The target is a LuxR-family two-component transcriptional regulator from Euzebya: MISHPSLRVVIADDEPDLRLLLRMQLDRHQDFEVVGEAADGSQAVEQVKRTDAEVVVMDLLMPGTSGFEAIAMLAEQAPTVGIVAYTAVAGDFVRTEMKRIGVELVLKSGDIGPLADALRRAAPASVDS

The starting design was a 63-residue minibinder: SIEQEIQNLKKFEVLKTARQILKDLEEEGGPEENIKAVRSIIRRILAMAGDPDFRKLLIKYLN

Modelled complex:
């Protein structure tokens, strides 16, 4: 049997129904494992560190500690984690800022394909390059 | 309020996601537990469309 480790994912979004739906969608892909969930940015940072998650799906607009704040905290505290911003809307400012800091932004849609592809791109390399 | 608008937008995105997942699950024939959970989510969000403020924002979001 040829298998390789699942990409370890944290889902950060304050909407619990969305977290459930994303877990269902990612569970349909053998190459992902949801290892944690977070309802705000502080919890997202905590979950990434606790689980050694390789990637995080980061809602930008969470009450309390936002996804914007969490991204900054992760750059300091877990710099190897891949981050995909996953948002309902993005104007030019948000798109420009995410591009500037190298965080891929995916719009929420219902099609898991773009998010899954972005997570695979964001995954930390297992070999130095 | 801006907070309420953000929460309404998040509910719209949940609705869109849930409807796509339900379509996929029904085409695949289950699991039935997942179908029931997704239908419950959809019903709860559609009940919010009876609120004129939520319905107004839904129309604005779609345009």
């Amino acid at each position: 049997m040829i298998s390789h480790p699942s990409l370890r994912v944290v889902i950060a979004d304050d909407e619990p129904d969305l977290r459930l739906l994303l877990r269902m969608q990612l569970d349909r892909h053998q190459d992902f494992e949801v290892v944690g969930e977070a309802a705000d940015g502080s919890q997202a940072v905590e979950q990434v560190k606790r689980t050694d998650a390789e990637v995080v799906v980061m809602d930008l607009l969470m009450p309390g500690t936002s996804g914007f704040e969490a991204i900054a905290m992760l750059a300091e505290q877990a710099p190897t984690v891949g981050i995909v911003a996953y948002t309902a809307v993005a104007g030019d400012f948000v798109r420009t800022e995410m591009k500037r800091i190298g965080v891929e932004l995916v719009l929420k849609s219902g099609d898991i394909g773009p998010l899954a592809d972005a997570l695979r791109r964001a995954a930390p390399a297992s070999v130095d390059s | 309020s801006i907070e309420q608008e953000i929460q309404n937008l998040k509910k719209f995105e949940v609705l869109k996601t849930a409807r796509q997942i339900l379509k996929d699950l029904e085409e695949e024939g289950g699991p039935e537990e997942n179908i029931k959970a997704v239908r419950s989510i959809i019903r709860r969000i559609l009940a919010m469309a009876g609120d004129p403020d939520f319905r107004k924002l839904l129309i604005k979001y779609l345009n």

The site centred on the target's nonpolar helical residues L18, L21 and M24, flanked by D17 and R28. Nearby target loops supplied the acidic D14, E15 and D59, along with L61, A88, V89 and K108. The binder met this surface with helices 1 and 2.

All structures and binding effects here were computed rather than measured, and could be mistaken. Each trial made one swap in the parent, the best binder up to that point.

## Trial 1: I to K at position 41

Binder I41, on helix 2, packed against target D17 and L21. Lysine was predicted to reduce affinity sharply, so the parent stayed. No reliable pose emerged, perhaps because burying a charge beside leucine is costly.

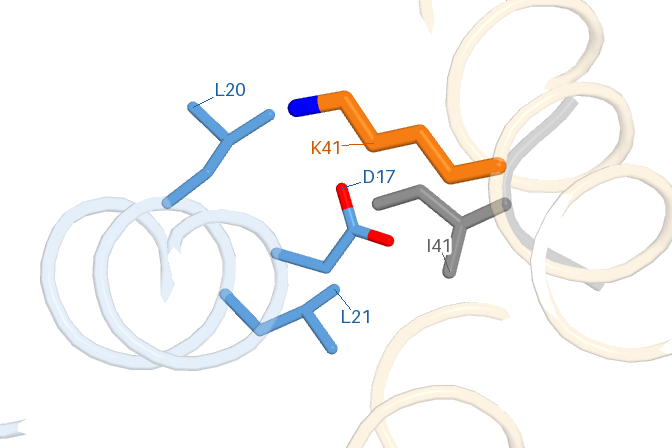
I to K at position 41, overlaid on the parent's pose, with the old side chain gray, the new one orange and target D17, L20 and L21 blue. In every panel, a dashed line is a polar contact in that particular model; the text goes by what most predictions agree on, which may be fewer bonds.

## Trial 2: I to H at position 41

Histidine replaced the same isoleucine beside target D17 and L21. The swap was predicted to be highly detrimental to binding and was dropped. The placement became uncertain; a flat, polar ring probably substituted poorly for a branched hydrocarbon.

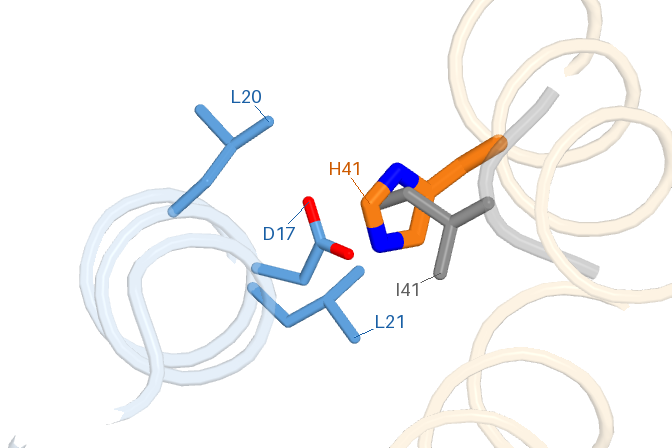
I to H at position 41, with target D17, L20 and L21.

## Trial 3: V to N at position 14

Binder V14, on helix 1, rested on target E15 and L18. The asparagine variant's modelled grip was far looser, and valine stayed. There was no dependable pose to inspect, but asparagine may have lacked the compact shape needed here.

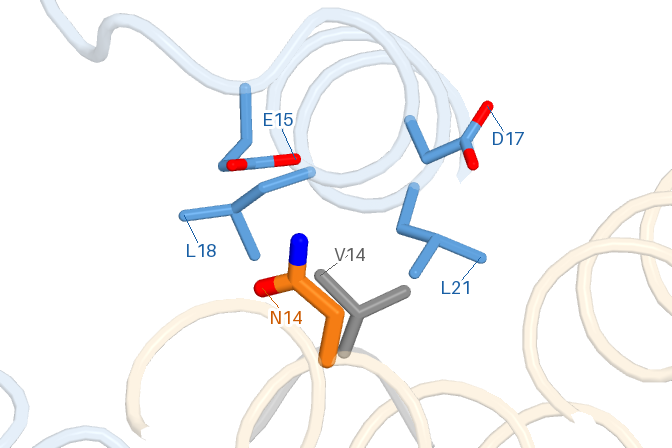
V to N at position 14, with target E15, D17, L18 and L21.

## Trial 4: I to M at position 41

Methionine took the place of binder I41 against target D17 and L21. The prediction put it level with the parent, which was retained. It kept those contacts and reached target L20, suggesting that another sizeable nonpolar chain could do the same job.

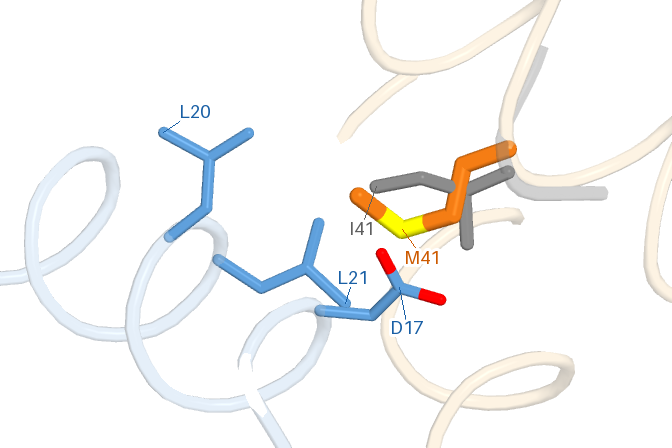
I to M at position 41, with target D17, L20 and L21.

## Trial 5: E to N at position 13

Binder E13, on helix 1, lay against target A88 and K108. Asparagine was predicted to preserve affinity and was not adopted. It only grazed A88, so the glutamate's packing apparently contributed little.

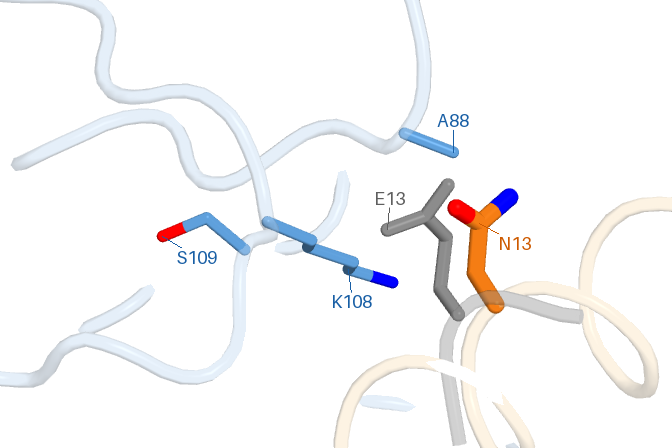
E to N at position 13, with target A88, K108 and S109.

## Trial 6: I to G at position 41

Glycine replaced the isoleucine facing target D17 and L21. This was predicted to harm binding severely and was discarded. No convincing pose remained. Glycine offers no side chain for packing and tends to destabilize helices, and either could explain the loss.

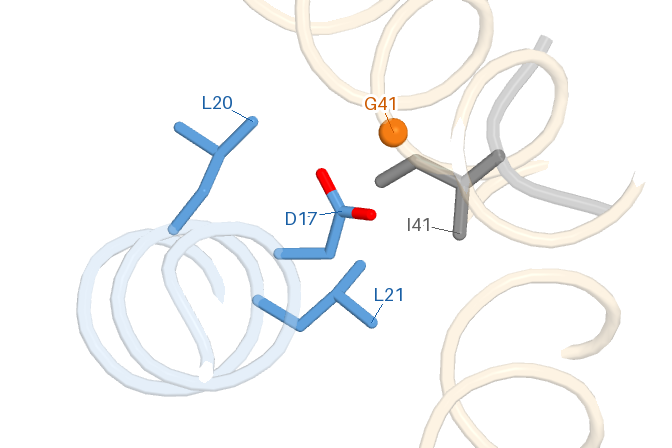
I to G at position 41, with target D17, L20 and L21.

## Trial 7: Y to K at position 61

Binder Y61, on helix 3, had no lasting contact with the target. With lysine, the computed grip was neither tighter nor looser, and the parent stayed. The lysine also made no steady contact, which probably explains the tolerance.

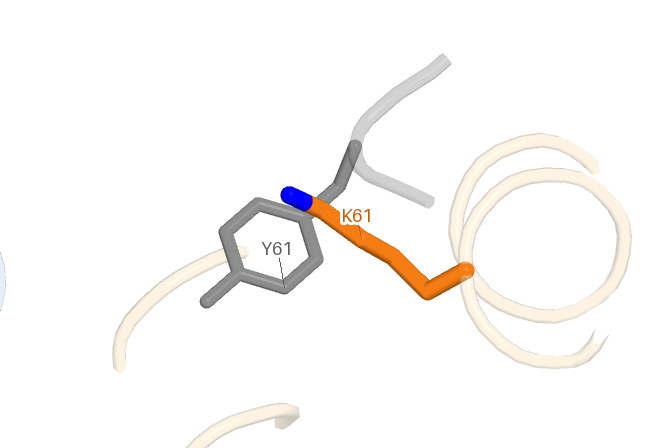
Y to K at position 61, with the parent overlaid on the variant's pose and no target residue near enough to draw.

## Trial 8: V to T at position 14

Threonine replaced binder V14 against target E15 and L18. The prediction placed it above the parent, and the swap was carried forward. T14 hydrogen-bonded to target E15 and packed against E15 and D17, while binder T17 gained a hydrogen bond to the backbone of target S109. Unlike asparagine, threonine adds polarity while keeping valine's branched shape, which likely suited this boundary between acidic and nonpolar surface.

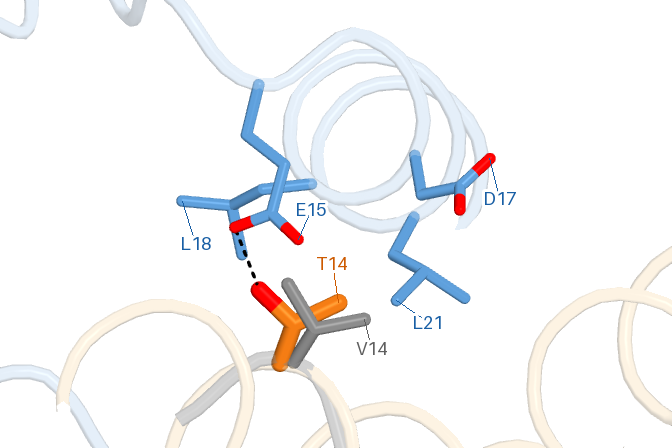
V to T at position 14, with target E15, D17, L18 and L21.

## Trial 9: R to Y at position 44

Binder R44, on helix 2, formed a salt bridge with target D17. Tyrosine was predicted to reduce affinity greatly and was rejected. The variant could not be placed with confidence, plausibly because a neutral ring could not replace the charge pairing.

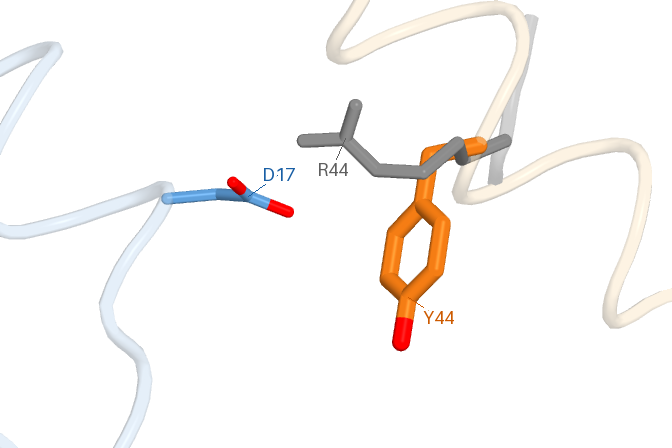
R to Y at position 44, with target D17.

## Trial 10: A to W at position 18

Binder A18, on helix 1, sat against target L21. Tryptophan was predicted to be very damaging to binding, so alanine remained. No trustworthy pose was found; the large ring probably could not fit where a methyl group had.

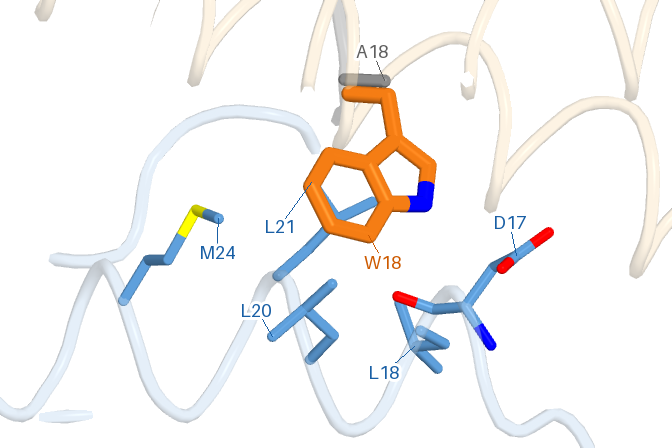
A to W at position 18, overlaid on the parent's pose, with target L18, L21 and M24.

## Trial 11: F to I at position 12

Binder F12, on helix 1, made no steady target contact. The isoleucine variant's predicted grip was tighter, and it became the parent. I12 made no steady contact either, although binder K10 no longer sat close to the like-charged target K108, as it had since trial 8. That relief may have helped, but contacts at position 12 did not explain the gain.

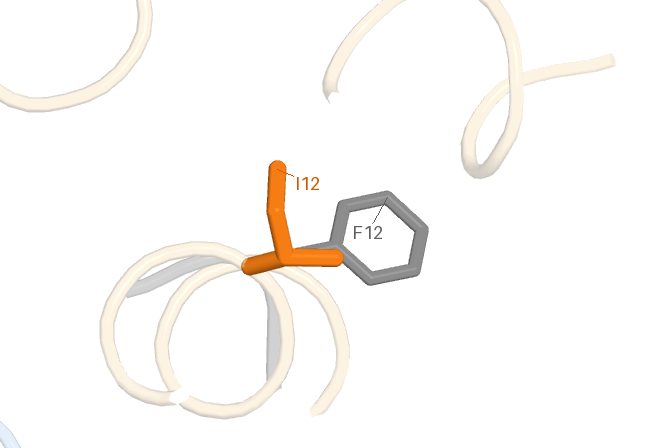
F to I at position 12, with no target residue near enough to draw.

## Trial 12: K to N at position 10

Binder K10, on helix 1, formed salt bridges with target D14 and D59, touched E15 and hydrogen-bonded to the backbone of L61. Asparagine fell below the parent in predicted binding and was dropped. It merely brushed target D14, A88 and K108, presumably lacking the reach and charge to engage the acidic loops.

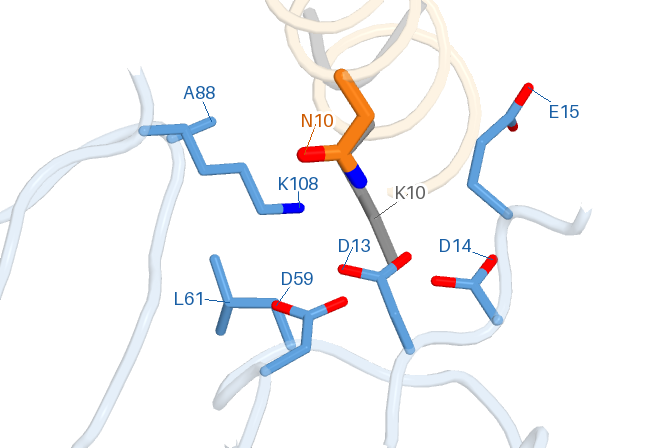
K to N at position 10, with target D14, E15, D59, L61, A88 and K108.

## Trial 13: N to F at position 34

Binder N34, on helix 2, packed against target M24. Phenylalanine was predicted to reduce affinity, and the parent stayed. The ring touched target M24 and R28, but binder V38 lost its packing against target L21 and M24. The added bulk may have propped helix 2 away from the nonpolar patch.

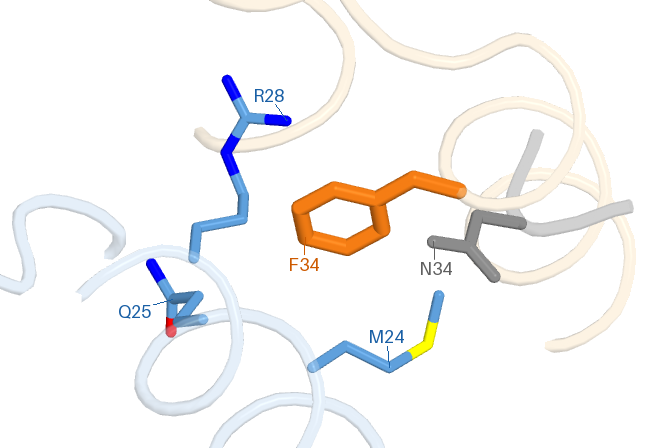
N to F at position 34, with target M24, Q25 and R28.

## Trial 14: I to V at position 21

Binder I21, on helix 1, contacted target L21 and Q25. Valine was predicted to be highly beneficial for binding and was carried forward. It kept those contacts and added target M24. Binder D24 also came to rest on target R28, while binder K10 stopped packing against target E15. Trimming one carbon may have let the helices settle closer together.

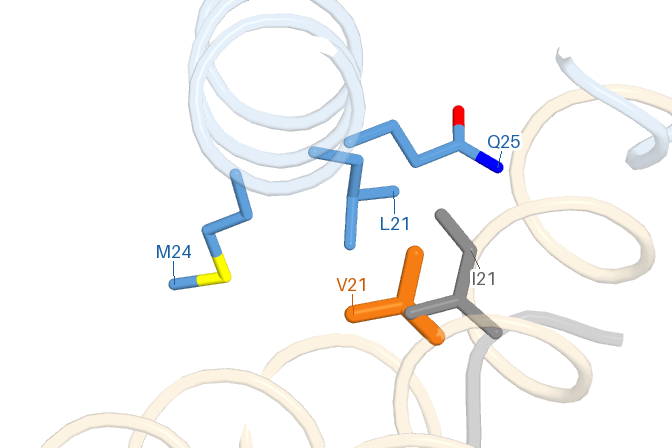
I to V at position 21, with target L21, M24 and Q25.

## Trial 15: N to E at position 34

Glutamate replaced binder N34 beside target M24. The expected grip was about the same, so asparagine stayed. E34 kept that contact and formed a salt bridge with target R28, but binder V21 lost target M24 and binder D24 lost target R28. The gain and losses may have cancelled.

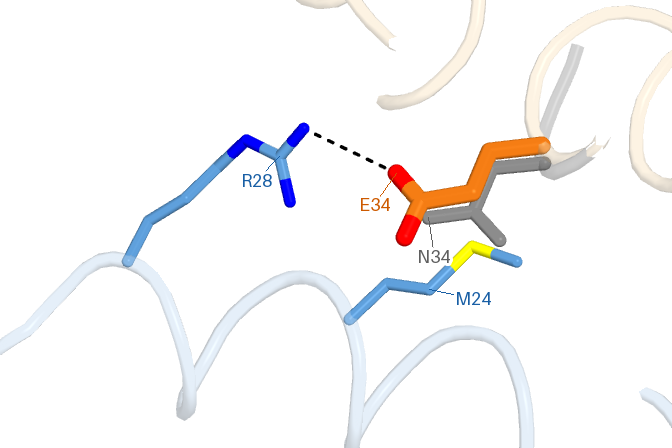
N to E at position 34, with target M24 and R28.

## Trial 16: L to I at position 9

Binder L9, on helix 1, leaned on target V89. The calculation placed isoleucine level with the parent, which was kept. I9 only skimmed target A88, suggesting that the V89 contact mattered little.

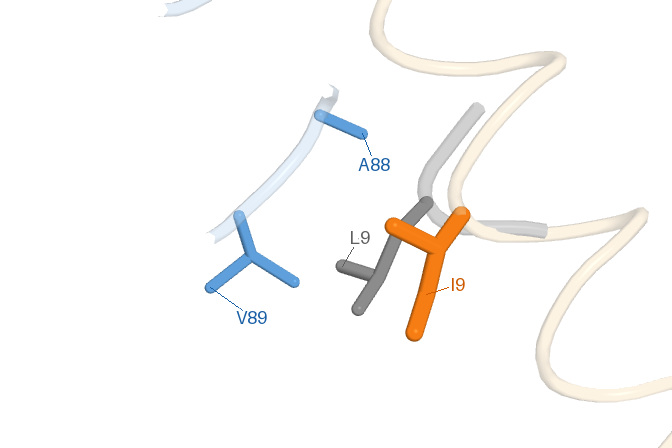
L to I at position 9, with target A88 and V89.

## Trial 17: T to I at position 14

In this parent, binder T14 hydrogen-bonded to target E15 and packed against L18. Isoleucine was predicted to lower affinity and was not kept. It touched both residues but lost the hydrogen bond, and binder I6 lost contact with target L61. A new salt bridge between binder D24 and target R28 apparently did not compensate.

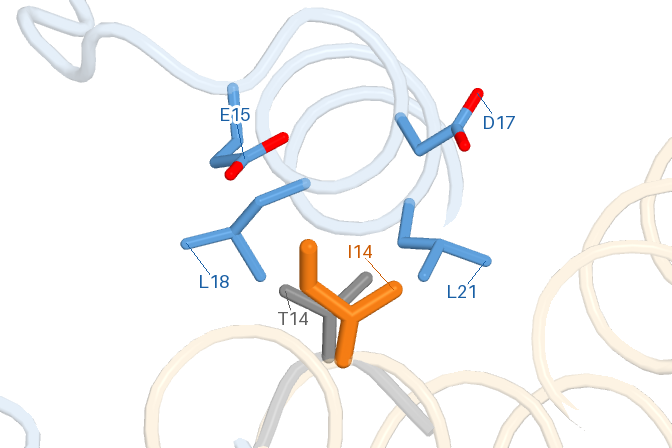
T to I at position 14, with target E15, D17, L18 and L21.

## Trial 18: V to W at position 38

Binder V38, on helix 2, nestled against target L21 and M24. Tryptophan was predicted to be strongly detrimental to binding and was discarded. No reliable pose resulted, most likely because the ring overcrowded a closely packed surface.

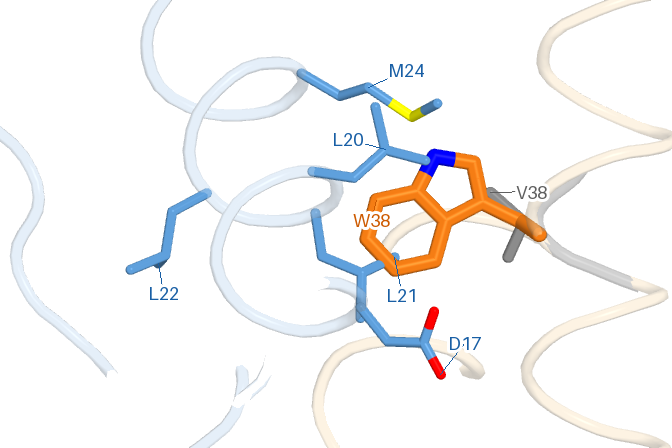
V to W at position 38, overlaid on the parent's pose, with target L20, L21 and M24.

## The final design and what the target favors

The best design came from trial 14 and was predicted to bind far better than the start, with a confidently modelled interface. It combined F to I at position 12, V to T at position 14 and I to V at position 21.

Its sequence was: SIEQEIQNLKKIETLKTARQVLKDLEEEGGPEENIKAVRSIIRRILAMAGDPDFRKLLIKYLN

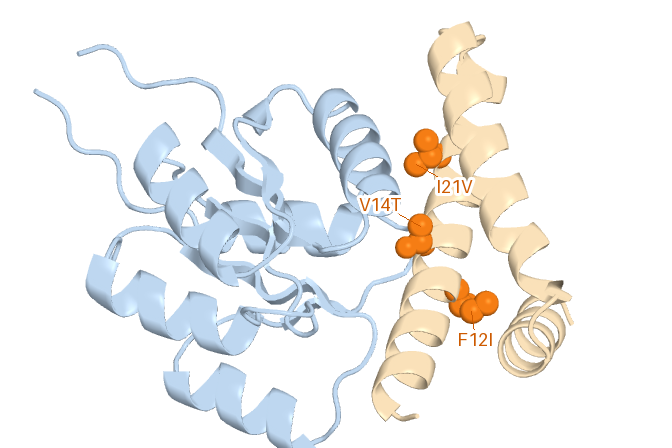
The final complex, with the target pale blue, the binder pale orange and the side chains that differ from the start as orange spheres.

The predictions favored compact nonpolar side chains over the target's L21 and M24 patch: alanine at binder position 18 and valine at 21 and 38. Binder position 41 called for a larger nonpolar chain, isoleucine or methionine. Toward the acidic side, the preferred binder residues were K10 for target D14 and D59, R44 for target D17, and the small, hydrogen-bonding T14 for target E15. Isoleucine was favored at binder position 12 for unclear reasons, while positions 9, 13 and 61 tolerated the swaps tried.

The predictions argued against bulky aromatics at binder positions 18, 34 and 38, against lysine, histidine or glycine at 41, against asparagine or isoleucine at 14, and against giving up the positive charge at 10 or 44.